# Tuning a minibinder against an RNase H type-1 domain

The surface covered by this binder joined the end of a helix, a nearby hydrophobic patch and the edge of a strand flanked by acidic loops. It belonged to an RNase H type-1 domain-containing protein from the walnut family, Juglandaceae, and the sequence shown may be just one domain of that protein.

Target sequence: MFKANWDAAIDKVNSRVGIGVIVRNSEGAVMASLCSSMDLVPDPLLGEAIAARRASSFGADLGLQHIILEGDSLLVVKAIQNKEDSWSDSGLVIRDIKILLSKFLSWSVLHVHREVNVIAHHLAKFALTCQEDCIMIEDCPPCIKQLL

Starting minibinder, 68 residues: MSLAEIREALIELYKAEGRQDPRFLVKLLERLRARNDGPPEIRISDSKFSPRFRERLEFILNEFRKRQ

In silico complex, binder last:
């Protein structure tokens, strides 16, 4: 069983979102981390949903069969758990997440408090300084390891 | 190098250094190649791996970054 923690960091000035994902195994060892940024009109709910979608696709790219998604957005967590779809911008992203997750042998999504999600949060902020997607193998960026 | 050659080189490198099977890295590279997308930057910790291991792993990743 693997855990994927996600978070999003909104840059209102430049209309960008930073996306952070960290994947750990059942022993807590870091398997990989992801930093990605993209243009986005400031919308915290949409940004969180997009980050969760990226965590789902990243888990699939790593070949995980069993995944636990964790994030600090209760609205996103509840939306993924909800049987009914919404047609809002974030609702369409949530629908994509549900499709991605359906391809795993097993999955769940859990809400975690901000203090449990610190690494993903700092990855998301770091991502705003990156020009391209960055994947770290069996590690996370040095500036974030200091907070561990 | 072909994707198959990259996979074998990664397996041999990790085995030679007594490290865990690189299965997640191999799977990631296979998925990225299959999508034919521009690859993301894949980075290796400077402090976690020996200089020799880092150099060899970086060489293999550079071969992956080349279009084949």
């Amino acid at each position: 069983m693997f855990k994927a923690n996600w978070d999003a960091a909104i840059d209102k000035v430049n209309s960008r979102v930073g996306i952070g994902v960290i994947v750990r195994n059942s022993e807590g060892a870091v398997m990989a981390s992801l930093c990605s940024s993209m243009d986005l009109v400031p919308d915290p709910l949409l940004g969180e949903a997009i980050a969760a979608r990226r965590a789902s696709s990243f888990g699939a790219d790593l070949g995980l069969q069993h995944i636990i998604l964790e994030g600090d957005s209760l609205l996103v967590v509840k939306a993924i758990q909800n049987k009914e779809d919404s047609w809002s911008d974030s609702g369409l992203v949530i629908r994509d997440i549900k499709i991605l997750l359906s391809k795993f042998l097993s999955w769940s999504v859990l809400h975690v408090h901000r203090e449990v999600n610190v690494i993903a949060h700092h990855l998301a902020k770091f991502a705003l300084t990156c020009q391209e997607d960055c994947i770290m193998i069996e590690d996370c960026p040095p500036c974030i390891k200091q907070l561990l | 190098m072909s994707l198959a050659e990259i996979r074998e080189a990664l397996i041999e490198l990790y085995k030679a250094e007594g490290r865990q099977d690189p299965r997640f890295l191999v799977k990631l590279l296979e998925r990225l190649r299959a999508r034919n997308d521009g690859p993301p930057e894949i980075r290796i910790s400077d402090s976690k791996f020996s200089p020799r291991f880092r150099e060899r792993l970086e060489f293999i990743l550079n071969e992956f970054r080349k279009r084949q």

The binder's second helix lay across target D61 to L64 and reached target F2 and M31. The following binder loop ran along target E132 to D139, pairing backbone to backbone with the strand. All structures and outcomes here were computed predictions, judged at the interface, and none was measured. Each candidate was compared with the parent sequence, the best design up to that point, and its mutations were carried forward only if it scored higher.

## Candidate 1: L28F, R31P and I42L

In the binder's second helix, L28 rested against target L62 and I135, while R31 touched target D61 and hydrogen-bonded to the backbone of A60. Binder I42 met target I137.

Computed binding went down sharply, and the binder could not be placed reliably. Proline lacks the backbone NH that holds a helix together, making R31P a plausible culprit, although the other mutations may have contributed.

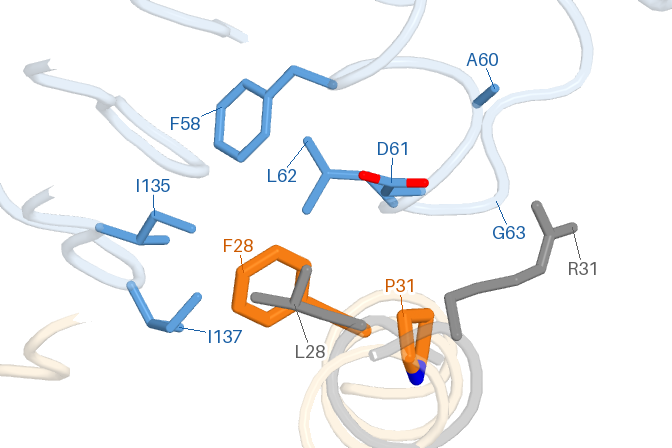
L28F and R31P near target D61, L62 and I135, with old side chains in gray, new ones in orange and target residues in blue. Throughout, dashed lines are the polar contacts of just the one model drawn; a bond that most other predictions lack is treated as absent in the text.

## Candidate 2: Y14F

Y14, in the binder's first helix, only grazed target I137 and E138. Phenylalanine kept its ring and removed its hydroxyl.

Predicted affinity was lower, with no dependable binding arrangement. Such marginal contacts did not explain the drop; perhaps the hydroxyl helped to organize the binder itself.

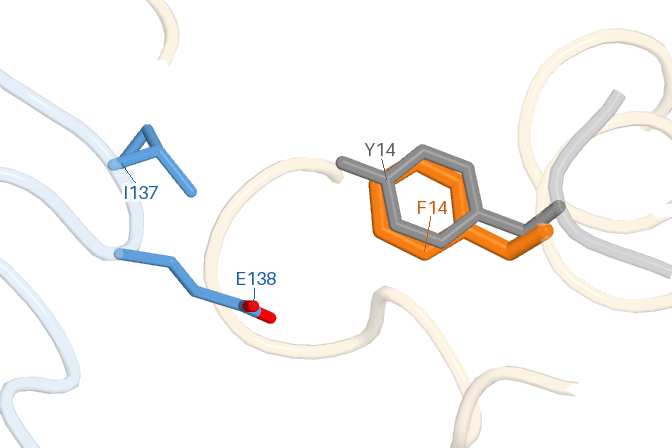
Y14F beside target I137 and E138.

## Candidate 3: K27R, E41L and I44R

Binder K27 lay against target L62 and G63. In the binder loop, E41 made backbone hydrogen bonds with target D133 and I135 but held its negative charge close to E132. Binder I44 had no consistent partner.

The calculation disfavored this set and gave no trustworthy pose. Any benefit from removing the charge repulsion was apparently outweighed, though the cost could not be traced to one mutation.

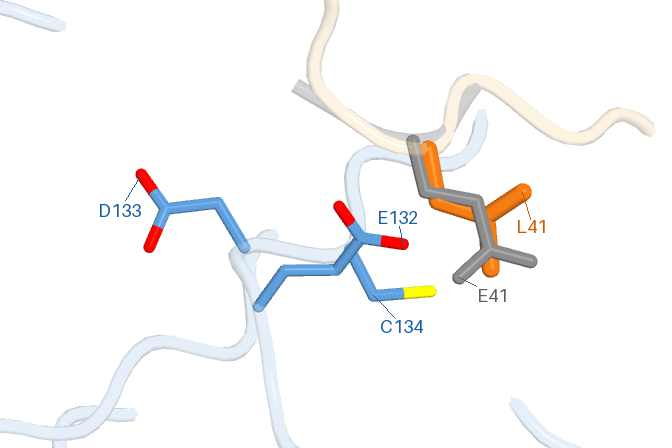
E41L with target E132, D133 and C134.

## Candidate 4: R31K, E41K and K48M

The binder's helical R31 contacted target A60 and D61. Its loop residue E41 sat beside target E132, and its K48 hydrogen-bonded to the backbone of target E138.

This candidate scored far below the parent sequence, and its placement was uncertain. A lysine beside an acidic loop looked complementary on paper, but without a reliable structure the loss remained unexplained.

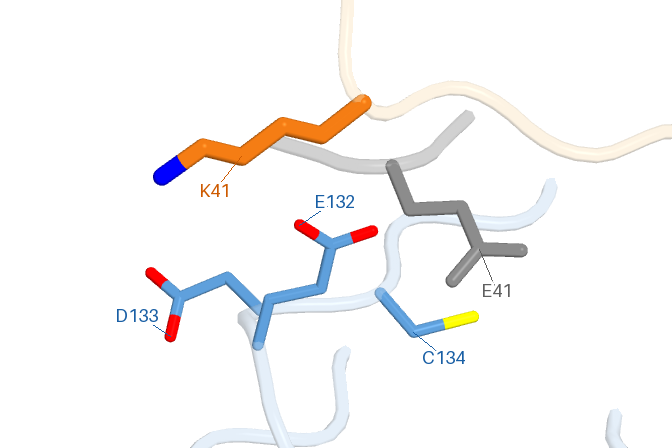
E41K near target E132, D133 and C134.

## Candidate 5: F24M and K27N

Both mutations fell in the binder's second helix. F24 covered the hydrophobic patch of target F2, M31, L62 and L64, and K27 leaned on target L62 and G63.

Computed binding went up, and this became the parent sequence. M24 covered the same patch, while N27 kept lysine's contacts and added a hydrogen bond to the backbone of target L62. Binder R31 also gained a salt bridge with target D61. Flexible methionine may have fitted the patch better, and asparagine suits the exposed backbone at a helix end, but their contributions were not separated.

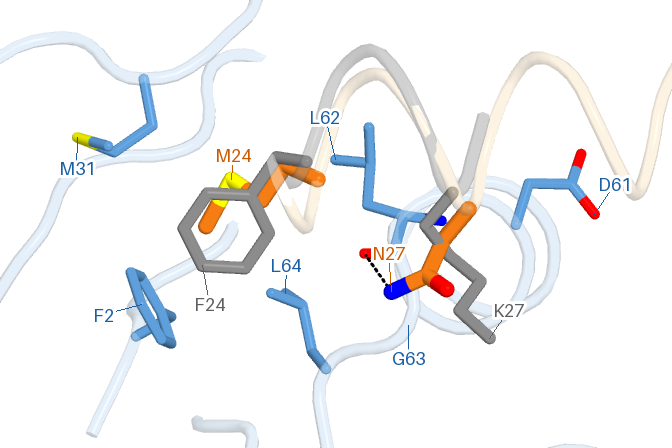
F24M and K27N among target F2, M31, L62, G63 and L64.

## Candidate 6: Q20E, D21S and R43T

Binder loop residues Q20 and D21 had no lasting target contact. Binder R43 lay over target C134 and M136 and paired its backbone with I135 and I137.

Predicted affinity was essentially unchanged. T43 lost the side-chain packing but kept the backbone pairing, and binder S45 gained a backbone hydrogen bond to target D139. The main chain seemed to matter most at position 43.

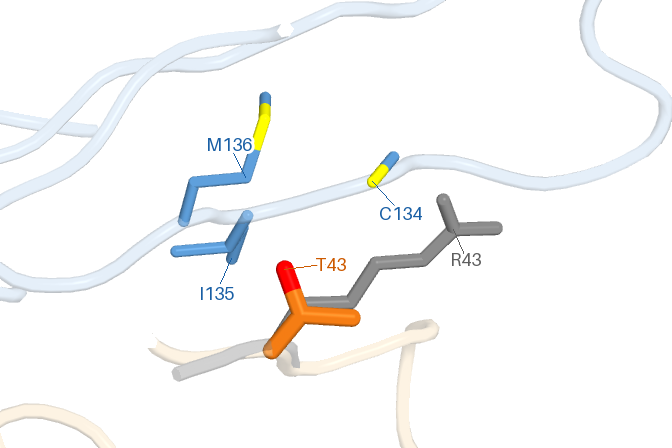
R43T alongside target C134, I135 and M136.

## Candidate 7: R19K, R31A and E41P

Binder R19, in a loop, brushed target E138, and the helical R31 bonded to target A60 and D61. Binder E41 still sat near target E132 while pairing with the backbone of D133 and I135.

The combination was predicted to boost binding, and all three mutations were carried forward. K19 had no regular contact, and A31 touched target D61 without arginine's polar bonds. P41 rested against target E132 and D133 and kept only the backbone bond to I135, while binder R43 lost its bond to target I137. Relief of charge repulsion and a stiffer loop may have outweighed the lost bonds, though no mutation could be credited alone.

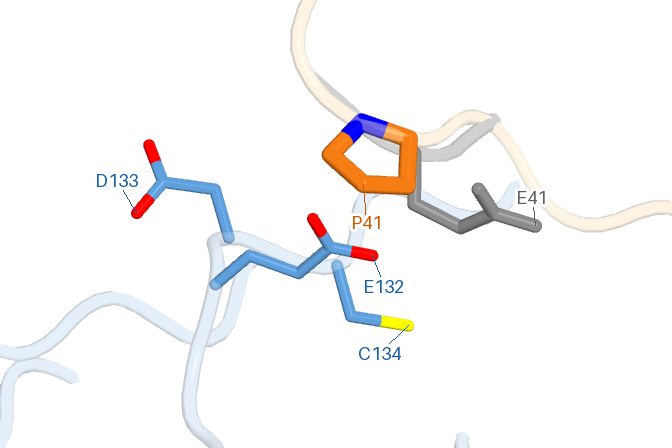
E41P next to target E132, D133 and C134.

## Candidate 8: N36G, I42V and K48Q

Among these binder loop residues, N36 had no stable target contact, I42 lightly touched target I135, and K48 lay against target E138.

The candidate scored below the parent sequence. V42 only skimmed target I135 and I137, and neither G36 nor Q48 held a contact. A floppier loop, a smaller hydrophobic side chain or the loss of positive charge near an acidic surface could each have played a part.

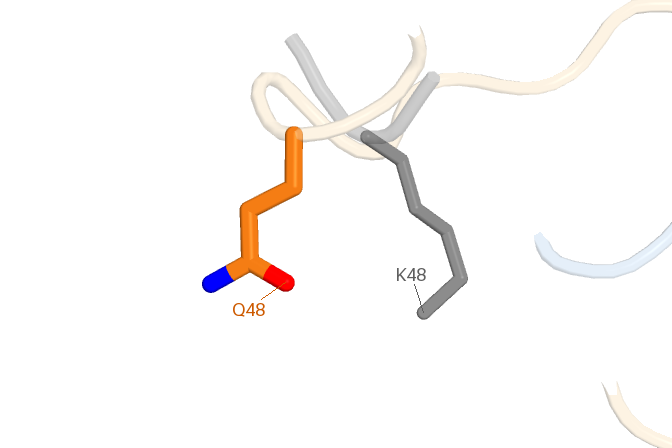
K48Q, with the old binder laid onto the new pose and no target residue near enough to draw.

## Candidate 9: L32Y

L32 sat in the binder's second helix and made no persistent contact with the target.

Predicted affinity was much higher with tyrosine, which joined the parent sequence. Y32 made only glancing contact with target R54, D61 and I135, but binder P41 now settled against target I135 and binder R43 formed a salt bridge with target E132. Tyrosine's own contacts seemed too light to explain so large a gain, so the bigger ring may have worked indirectly, by seating the loop against the strand.

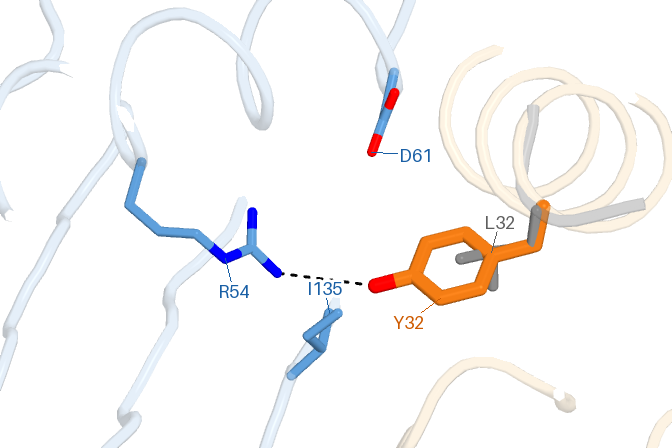
L32Y with target R54, D61 and I135.

## Candidate 10: R43T

In the binder loop, R43 now bridged to target E132, touched C134 and shared a backbone hydrogen bond with I135.

Computed binding stayed about level. T43 kept the backbone bond and met target M136. The salt bridge therefore appeared dispensable, perhaps because threonine suits an extended backbone and found other packing.

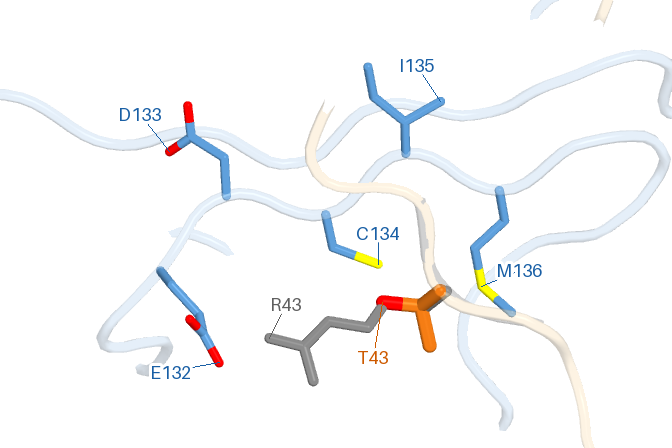
R43T along target E132 to M136.

## Candidate 11: Y14I, R43K and S47V

Y14 in the binder's first helix grazed target E138. In the binder loop, R43 engaged target E132, C134 and I135, and S47 hydrogen-bonded to target K145.

These mutations were strongly disfavored by the calculation. K43 preserved arginine's interactions and added target M136, but I14 and V47 made no consistent contact. Binder I42 also lost target I135, and binder S45 lost its bond to target K145. The likelier causes were thus the missing tyrosine and the missing serine hydroxyl.

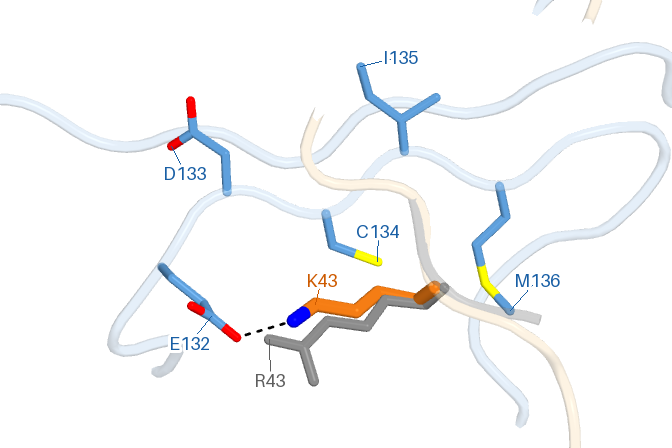
R43K beside target E132, C134, I135 and M136.

## Candidate 12: Q20E, D21S and R43T

This set returned on the newer parent sequence, where binder Q20 and D21 still lacked target partners and R43 contacted target E132, C134 and I135.

It scored on a par with the parent sequence. E20 stayed free, S21 brushed target E138, and T43 lay over target C134 and M136 with its backbone bond intact. Preserved strand pairing again seemed sufficient.

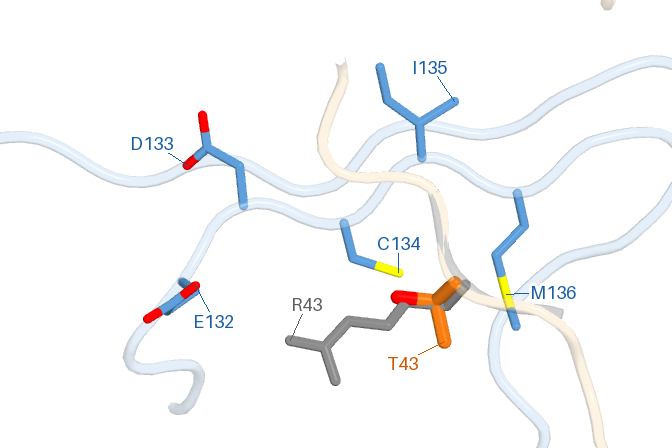
R43T near target C134, I135 and M136.

## Candidate 13: Q20K

Q20, in the loop before the binder's second helix, had no regular contact with the target.

Adding a positive charge left predicted affinity about the same. K20 found no partner either, which suggested that a charge here was too loosely placed to benefit from the acidic surface.

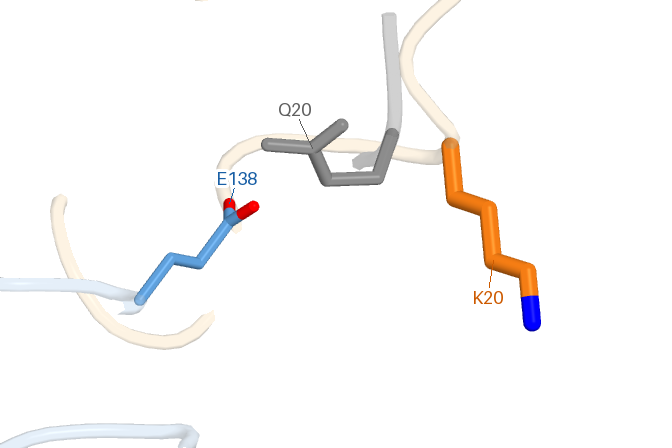
Q20K shown with target E138.

## Candidate 14: N27Y, R35M and F49L

In the binder's second helix, N27 hydrogen-bonded to the backbone of target L62 and touched G63, while R35 formed a salt bridge with target D61. Binder loop residue F49 skimmed target I137 and E138.

Computed binding fell steeply, and no reliable complex emerged. Methionine could not replace the salt bridge, tyrosine may have crowded the target's helix end, and leucine may have supported the loop less well. These possibilities could not be told apart.

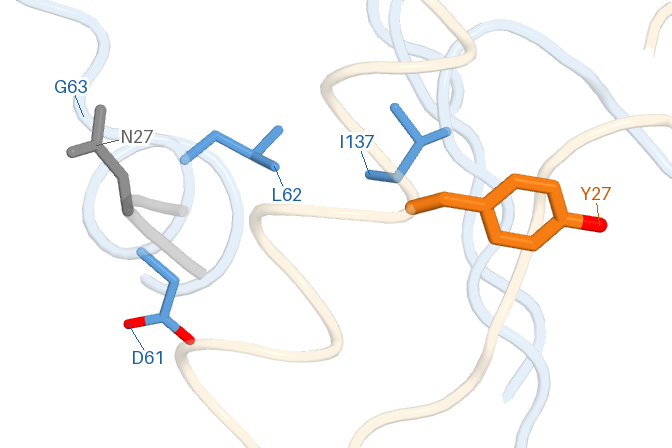
N27Y laid onto the earlier design's pose, with target D61, L62, G63 and I137.

## Candidate 15: Q20E and R43T

Of these binder loop residues, Q20 was unengaged, whereas R43 met target E132, C134 and I135.

The calculation showed no real preference. E20 remained free, T43 kept the backbone bond and touched target M136, and binder F49 settled against target E138. Both mutated positions again appeared tolerant.

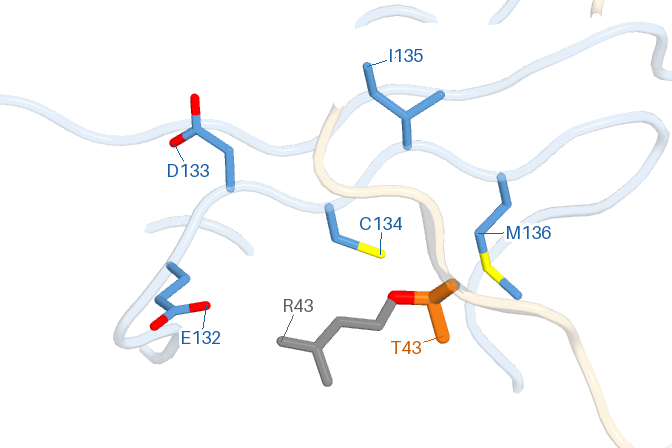
R43T with target E132, I135 and M136.

## Candidate 16: N27H

The binder's helical N27 rested on target L62 and G63 and hydrogen-bonded to the L62 backbone.

Predicted affinity held steady. H27 touched both residues without the hydrogen bond, so that bond seemed optional, possibly because the ring's packing made up for it.

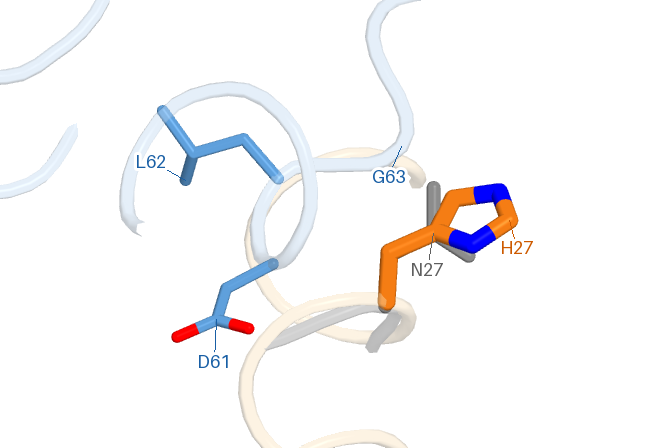
N27H beside target D61, L62 and G63.

## Candidate 17: L28Y and S45N

L28 in the binder helix lay against target I135 and shared a backbone hydrogen bond with D61. S45 in the binder loop hydrogen-bonded to target D139 and K145.

The pair was predicted to diminish binding greatly. Y28 kept leucine's contacts and reached target F58. N45 bonded to target D139 and the C140 backbone and touched M136 and P142, but no longer bonded to K145. Binder I42 also lost target I135. Despite their added contacts, the larger side chains may have pushed the loop out of its preferred fit.

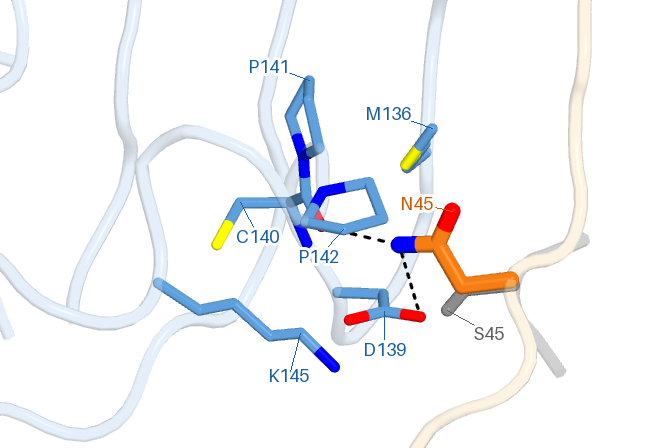
S45N among target M136, D139, C140, P142 and K145.

## Candidate 18: R23L, R43E and K48Q

R23 in the binder's second helix had no lasting partner. In the binder loop, R43 bridged to target E132 and K48 lay against target E138 and D139.

Computed binding hardly moved. L23 stayed unengaged, and E43 lost the salt bridge but kept its backbone bond and touched target C134 and M136. Q48 hydrogen-bonded to the backbone of target E138 and met D139. Positive charge apparently was not required at these positions.

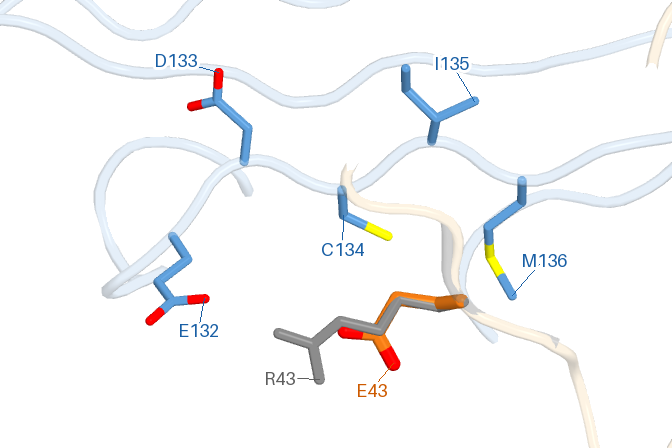
R43E alongside target E132, C134, I135 and M136.

## The resulting design

Candidate 9 was the best overall, carrying R19K, F24M, K27N, R31A, L32Y and E41P. Its predicted affinity was far higher than that of the starting design, and its interface was modelled with confidence.

Final sequence: MSLAEIREALIELYKAEGKQDPRMLVNLLEAYRARNDGPPPIRISDSKFSPRFRERLEFILNEFRKRQ

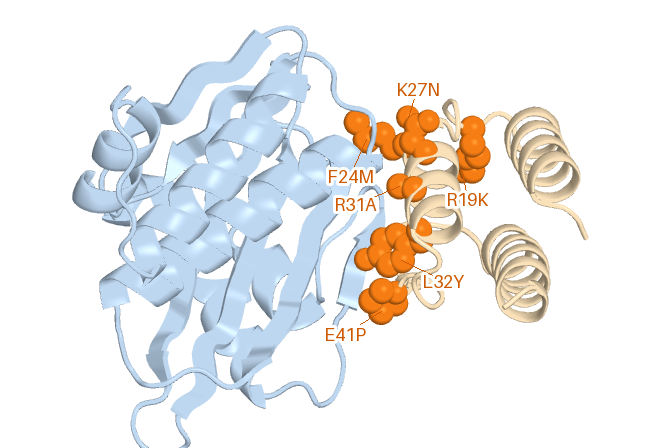
The whole final complex, with the target in pale blue, the binder in pale orange and side chains that differ from the start as orange spheres.

## What this target wanted from a binder

Along the binder's second helix, the predictions favored a hydrophobic residue such as methionine at 24, over target F2, M31 and L62, and asparagine or histidine at 27, against target L62 and G63. Binder L28 covered target I135, while a small A31 and a positive R35 met target D61. Tyrosine at 32 gave the clearest predicted gain from a single mutation.

In the binder loop, the predictions favored backbone pairing with target I135, with proline at 41 and isoleucine at 42, although proline's benefit was seen only in combination. Small hydroxyl-bearing serines at 45 and 47 suited the site formed by target D139 and K145. Binder position 43 accepted arginine, threonine or glutamate, and position 20 accepted either charge.

The calculations argued against replacing binder Y14, despite its faint contacts. Less certainly, because these mutations came in groups, they disfavored proline within the second helix, aromatic bulk at 28, removal of the charge at 35 and replacement of either loop serine, S45 or S47.